# Designing an antibody Fv against bacterial ThiamineS protein

Target sequence: MKVTVPIPVRKVYEIKGPKRVQEILDELGLPYESVIVIYEKRLLTPDARVPDDAEIEVRPAISGGSGGTGGTA

Starting design (heavy chain H: and light chain L:, each numbered sequentially): VH: QVQLVQSGAEVKKPGSSVKVSCKASGDSIDKYIVSWVRQAPGQGLEWMGGILPINGIPNYAPKFQDTVTITADKSTNTVYMEMRSLRSEDTAVYYCASGKLDSEIYGAMDPWGQGTLVTVSS VL: QSALTQPASVSGSPGQSITISCTGTSSDVELYDYISWYQQHPGKAPKLMIFDDSKRPSGVSNRFSGSKSGNTASLTISGLQVEDEADYYCSSFDITNLLSVFGGGTKLTVL

All structures and outcomes here are model predictions, untested by experiment.

## Mutant 1

Problem: H:Pro58 grazes target Ser63 and Gly64, H:Leu101 rests on target Leu43 and Thr45, and L:Tyr34 hydrogen-bonds to target Lys41's backbone. What would you anticipate for binding from H:Pro58→Ser/H:Leu101→Trp/L:Tyr34→Phe?

Solution: Essentially no predicted change, so the start remains the working design. In a shifted pose, the serine hydrogen-bonds to target Gly64's backbone and the tryptophan adds target Leu44, while the phenylalanine keeps its Lys41 packing without the hydrogen bond. Gains and losses may cancel.

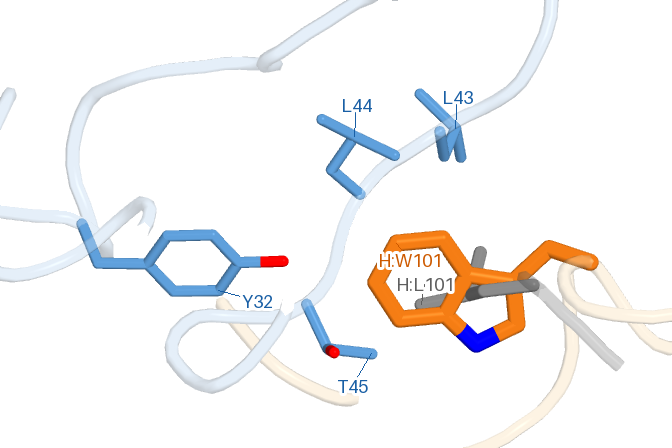
H:Leu101→Trp near target Tyr32, Leu43, Leu44 and Thr45, with the old side chain gray, the new orange and the target blue. These views use one predicted model apiece and draw its polar contacts as dashes; only those that persist from model to model count as bonds in the text.

## Mutant 2

Problem: H:Leu101, in CDR-H3, lies against target Leu43 and Thr45. Is H:Leu101→Phe an upgrade?

Solution: No, a predicted sidegrade, and it is not kept. The pose shifts, but the ring covers the same residues, suggesting leucine already supplies enough hydrophobic bulk.

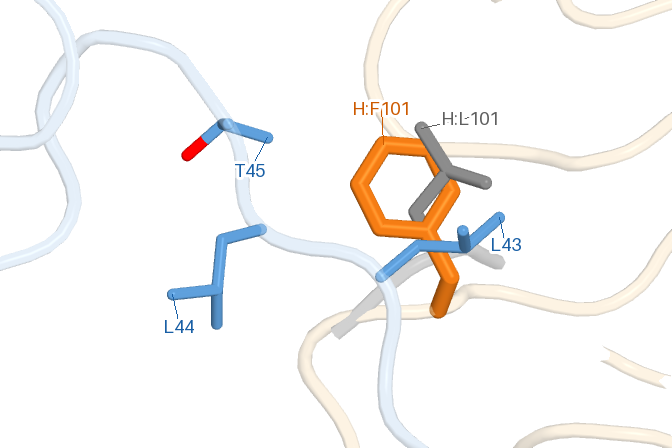
H:Leu101→Phe near target Leu43, Leu44 and Thr45.

## Mutant 3

Problem: H:Ile57, in CDR-H2, touches target Glu33 and Ala61. With H:Ile57→Tyr as the only difference from the working design, would binding remain the same?

Solution: Yes, about the same in the model, so isoleucine stays. Tyrosine trades Glu33 for target Ile36, and H:Asn55 gains a hydrogen bond to target Val35's backbone. The pose apparently accommodates the ring without profiting.

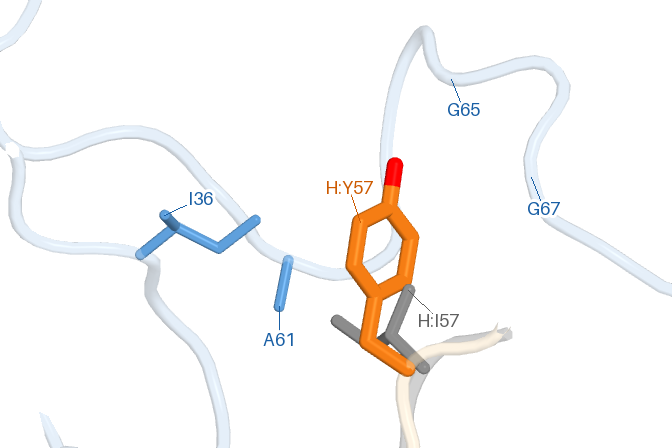
H:Ile57→Tyr near target Ile36, Ala61, Gly65 and Gly67, with the old binder laid onto the new pose.

## Mutant 4

Problem: H:Glu104, in CDR-H3, only brushes target Arg42. Does H:Glu104→Trp improve binding, or is it a liability?

Solution: It is a predicted liability and is dropped. No reliable pose emerges, leaving the cause uncertain; the indole may be too bulky here.

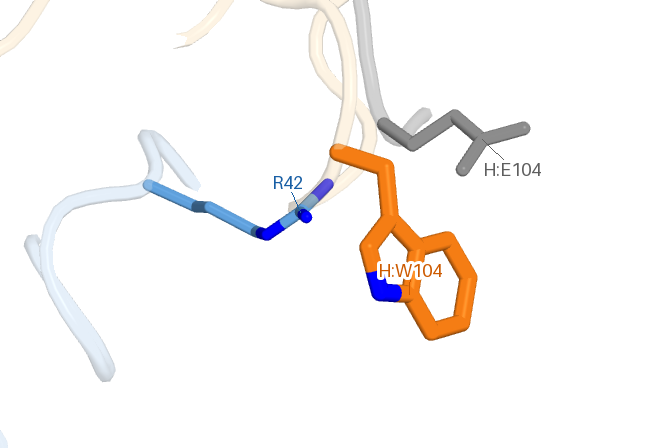
H:Glu104→Trp near target Arg42, with the mutant laid onto the earlier design's pose.

## Mutant 5

Problem: H:Ile54, in CDR-H2, sits against target Tyr32 and Pro46. Does the H:Ile54→Phe mutant hold the target more tightly?

Solution: Seemingly not; its predicted grip stays similar, and it is set aside. The ring also reaches target Leu43 and Thr45 in a shifted pose, but broader coverage appears to add little.

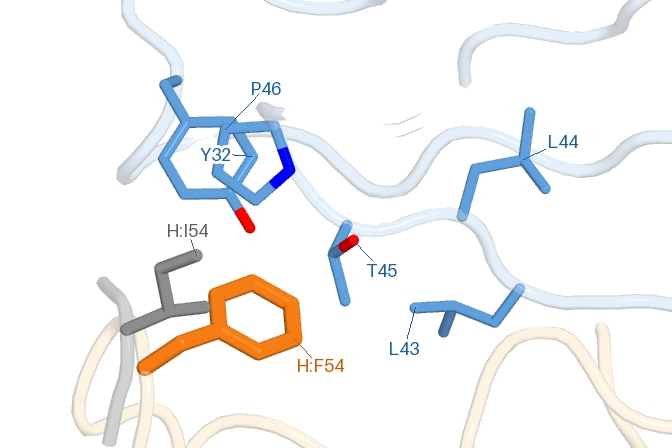
H:Ile54→Phe near target Tyr32, Leu43, Leu44, Thr45 and Pro46.

## Mutant 6

Problem: H:Ile57 contacts target Glu33 and Ala61. Does H:Ile57→Leu bind less well than the working design?

Solution: No, about as well by prediction, and isoleucine stays. Leucine retains only Ala61, while H:Ile33 settles onto target Leu43. As with tyrosine, the exact hydrophobic shape seems unimportant.

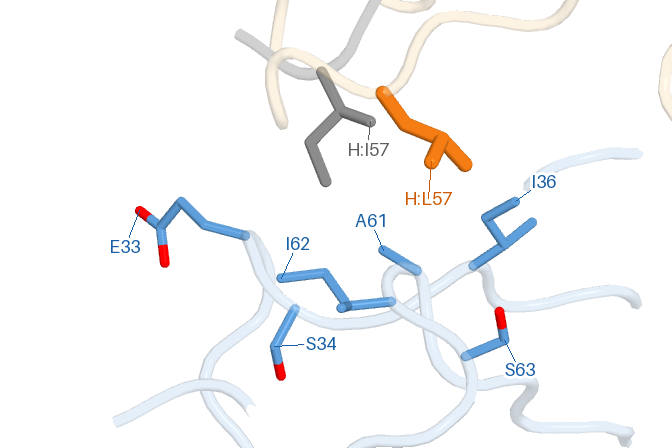
H:Ile57→Leu near target Glu33, Ser34, Ile36, Ala61, Ile62 and Ser63.

## Mutant 7

Problem: H:Asn59, in CDR-H2, skims target Ile62, Ser63 and Gly65. What would you anticipate from H:Asn59→Ser?

Solution: Essentially no change in predicted binding, so it is not adopted. The shorter serine finds no lasting partner, suggesting those glancing contacts contribute little.

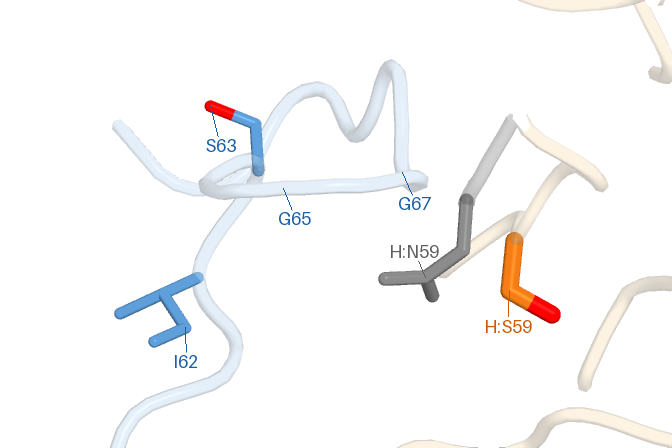
H:Asn59→Ser near target Ile62, Ser63, Gly65 and Gly67.

## Mutant 8

Problem: H:Ser103, in CDR-H3, hydrogen-bonds through its backbone to target Arg42. Is H:Ser103→Thr an upgrade?

Solution: Yes, a predicted upgrade, and it becomes the working design. Threonine only grazes target Lys41 and Arg42, and L:Tyr34 loses its hydrogen bond to Lys41. However, H:Asp102 now packs against target Leu44 and Thr45 and bonds to Thr45's backbone. The β-branched threonine may help by positioning its neighbor.

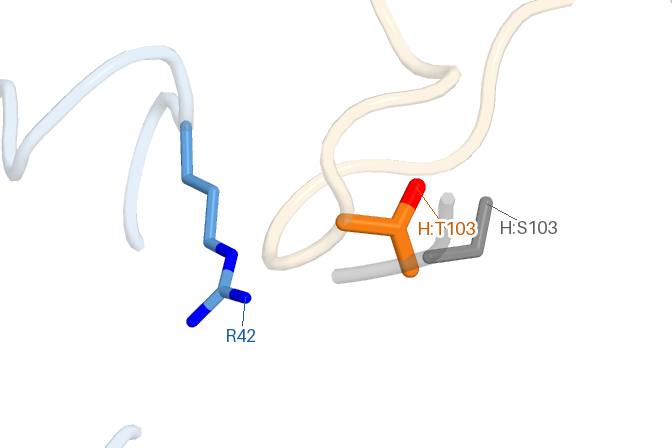
H:Ser103→Thr near target Arg42.

## Mutant 9

Problem: L:Thr96, in CDR-L3, leans on target Arg59, while H:Pro58 and L:Asn97 have no steady partners. With H:Pro58→Ala/L:Thr96→Ser/L:Asn97→Arg as the only differences, would binding remain the same?

Solution: No, it is predicted to decrease, so none is kept. The alanine forms a backbone hydrogen bond with target Gly70, but the serine scarcely reaches Arg59, the arginine finds no partner, and H:Glu104 loses its packing on target Arg42. Lost packing may matter, though no single change can be blamed.

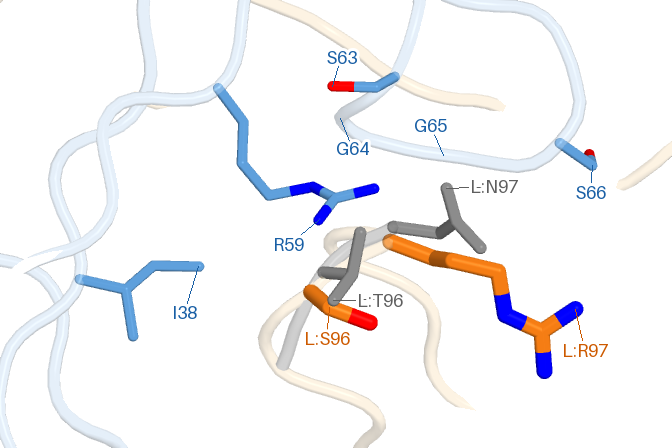
L:Thr96→Ser/L:Asn97→Arg near target Ile38, Arg59 and Ser63 through Ser66.

## Mutant 10

Problem: H:Pro58, in CDR-H2, makes no consistent target contact. Does H:Pro58→Thr improve binding, or is it a liability?

Solution: It is a liability in the model, so proline stays. Threonine hydrogen-bonds to target Ser63, but the pose shifts and L:Asp52 loses its salt bridge with target Lys41. That may be a poor trade.

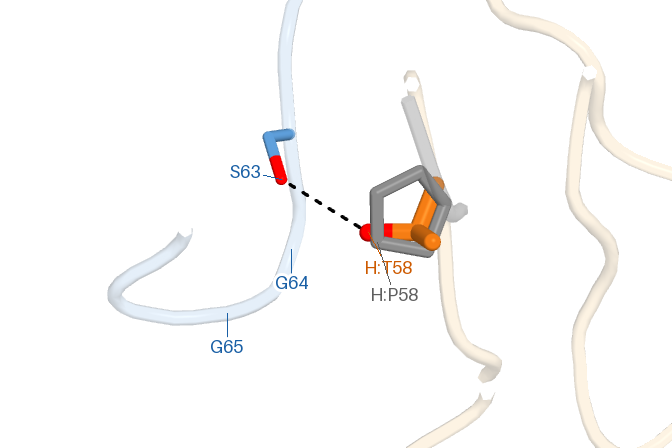
H:Pro58→Thr near target Ser63, Gly64 and Gly65, with the old binder laid onto the new pose.

## Mutant 11

Problem: H:Leu101 still covers target Leu43 and Thr45. Does the H:Leu101→Ala mutant hold on more tightly?

Solution: Seemingly not; its predicted grip loosens sharply, and it is discarded. No dependable pose remains. Since larger rings are tolerated here, a methyl group probably covers too little of this patch.

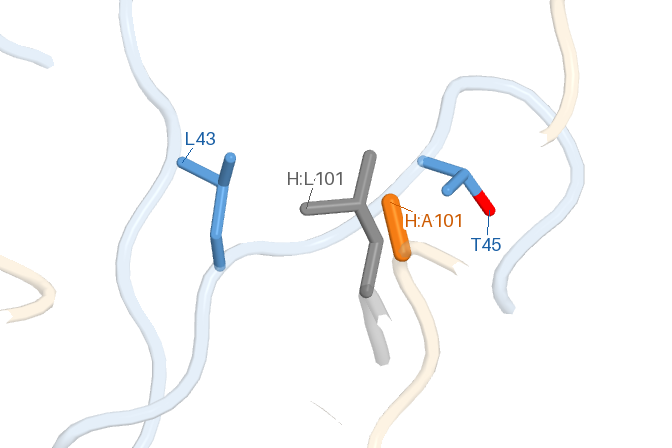
H:Leu101→Ala near target Leu43 and Thr45.

## Mutant 12

Problem: L:Leu99, in CDR-L3, has no stable target contact in the working design. Does L:Leu99→Arg bind less well?

Solution: Yes, less well by prediction, so leucine stays. Arginine also lacks a partner, and L:Tyr34 even regains its hydrogen bond to target Lys41. The contacts do not explain the decline.

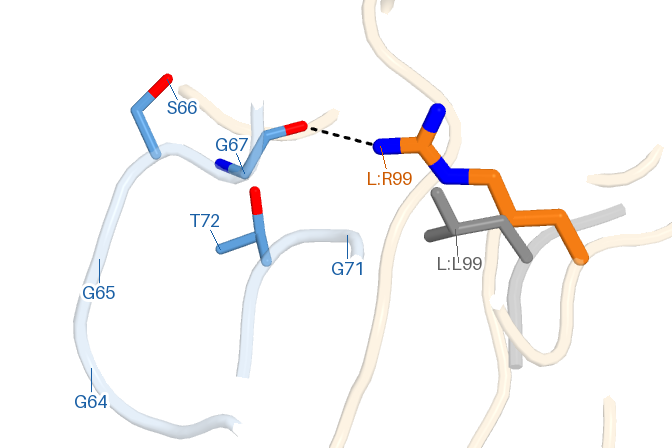
L:Leu99→Arg near target Gly64 through Gly67, Gly71 and Thr72.

## Mutant 13

Problem: H:Asp102 pairs backbones with target Leu43, packs against Leu44 and Thr45, and hydrogen-bonds to Thr45's backbone and side chain. What would you anticipate from H:Asp102→Val?

Solution: A steep decline in predicted binding, and the change is dropped. The mutant has no trustworthy pose. Valine's side chain cannot hydrogen-bond, which probably undoes the anchor at Thr45.

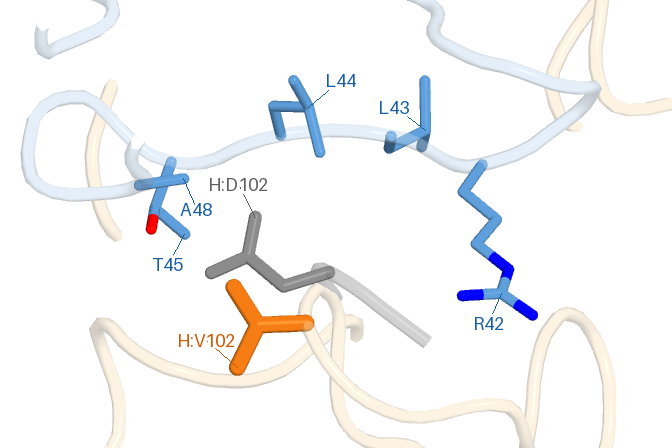
H:Asp102→Val near target Arg42 through Thr45 and Ala48.

## Mutant 14

Problem: H:Tyr106, in CDR-H3, lies across target Lys41, Arg42 and Leu43. Is H:Tyr106→Phe an upgrade?

Solution: Yes, a predicted upgrade, and it joins the working design. The ring now rests on Leu43 alone, while L:Tyr34 packs against Lys41. Removing the hydroxyl may spare the cost of burying a polar group.

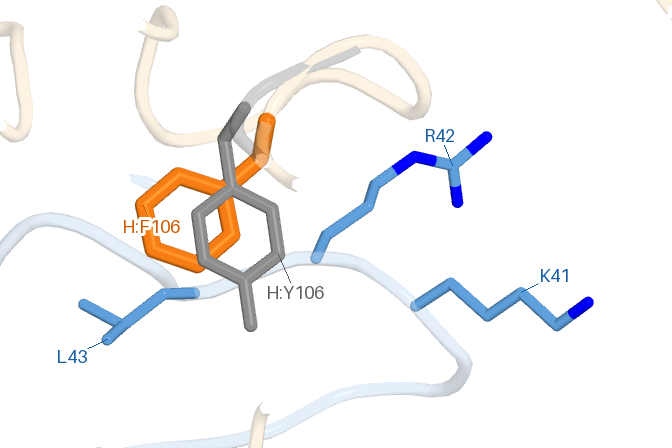
H:Tyr106→Phe near target Lys41, Arg42 and Leu43.

## Mutant 15

Problem: H:Asp102 grips target Leu43 through Thr45, H:Glu104 packs on and salt-bridges target Arg42, and H:Ile105 has no steady partner. With H:Asp102→Asn/H:Glu104→Leu/H:Ile105→Glu as the only differences, would binding remain the same?

Solution: No, it is predicted to increase, and all three are carried forward. Asparagine preserves aspartate's contacts, suggesting that hydrogen bonding matters more than charge there. Leucine, smaller than the earlier tryptophan, packs on Arg42 without the salt bridge, and the new glutamate stays unpartnered. As the pose shifts, H:Ile54 reaches Thr45. Credit cannot be divided among the changes.

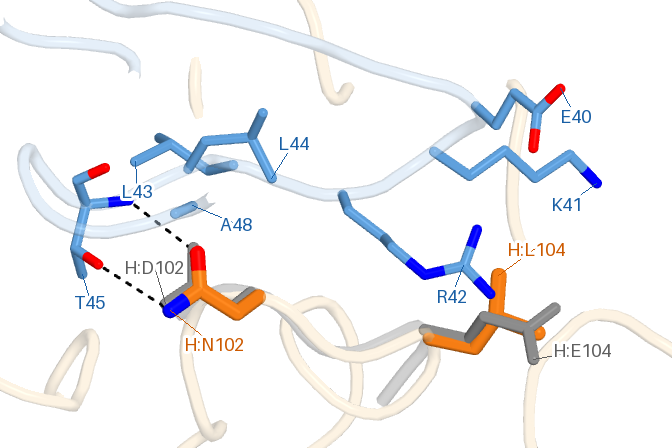
H:Asp102→Asn/H:Glu104→Leu near target Glu40 through Thr45 and Ala48.

## What this target wants

Mutant 15 is the best design, with a confident modelled interface and far better predicted binding than the start. It carries H:Asp102→Asn/H:Ser103→Thr/H:Glu104→Leu/H:Tyr106→Phe/H:Ile105→Glu, all in CDR-H3.

Final sequence: VH: QVQLVQSGAEVKKPGSSVKVSCKASGDSIDKYIVSWVRQAPGQGLEWMGGILPINGIPNYAPKFQDTVTITADKSTNTVYMEMRSLRSEDTAVYYCASGKLNTLEFGAMDPWGQGTLVTVSS VL: QSALTQPASVSGSPGQSITISCTGTSSDVELYDYISWYQQHPGKAPKLMIFDDSKRPSGVSNRFSGSKSGNTASLTISGLQVEDEADYYCSSFDITNLLSVFGGGTKLTVL

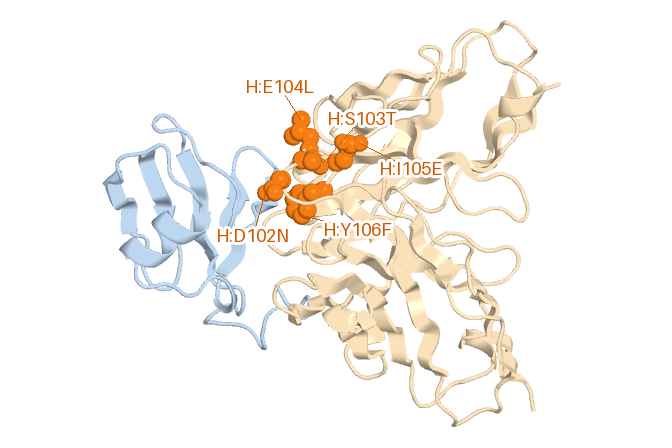
The final complex, with the target pale blue, the binder pale orange and side chains differing from the start as orange spheres.

The predictions favor an interface centered on target Lys41 through Thr45. Surround target Leu43 with hydrophobic side chains: H:Leu52, H:Leu101, H:Phe106 and L:Leu98. Give target Thr45 a compact hydrogen-bonding partner at H:102, asparagine or aspartate, with threonine next door at H:103. Keep L:Asp52 paired with target Lys41, and let H:Leu104 pack on Arg42. At the edges, H:Ile54 covers target Tyr32 and Pro46, H:Ile57 meets Ala61 and L:Thr96 meets Arg59.

Larger rings at H:54, H:57 and H:101 bring no predicted gain, nor do mutants with new hydrogen bonds to the target's glycine-rich tail. The predictions disfavor alanine at H:101, valine at H:102, tryptophan at H:104, threonine at H:58 and arginine at L:99.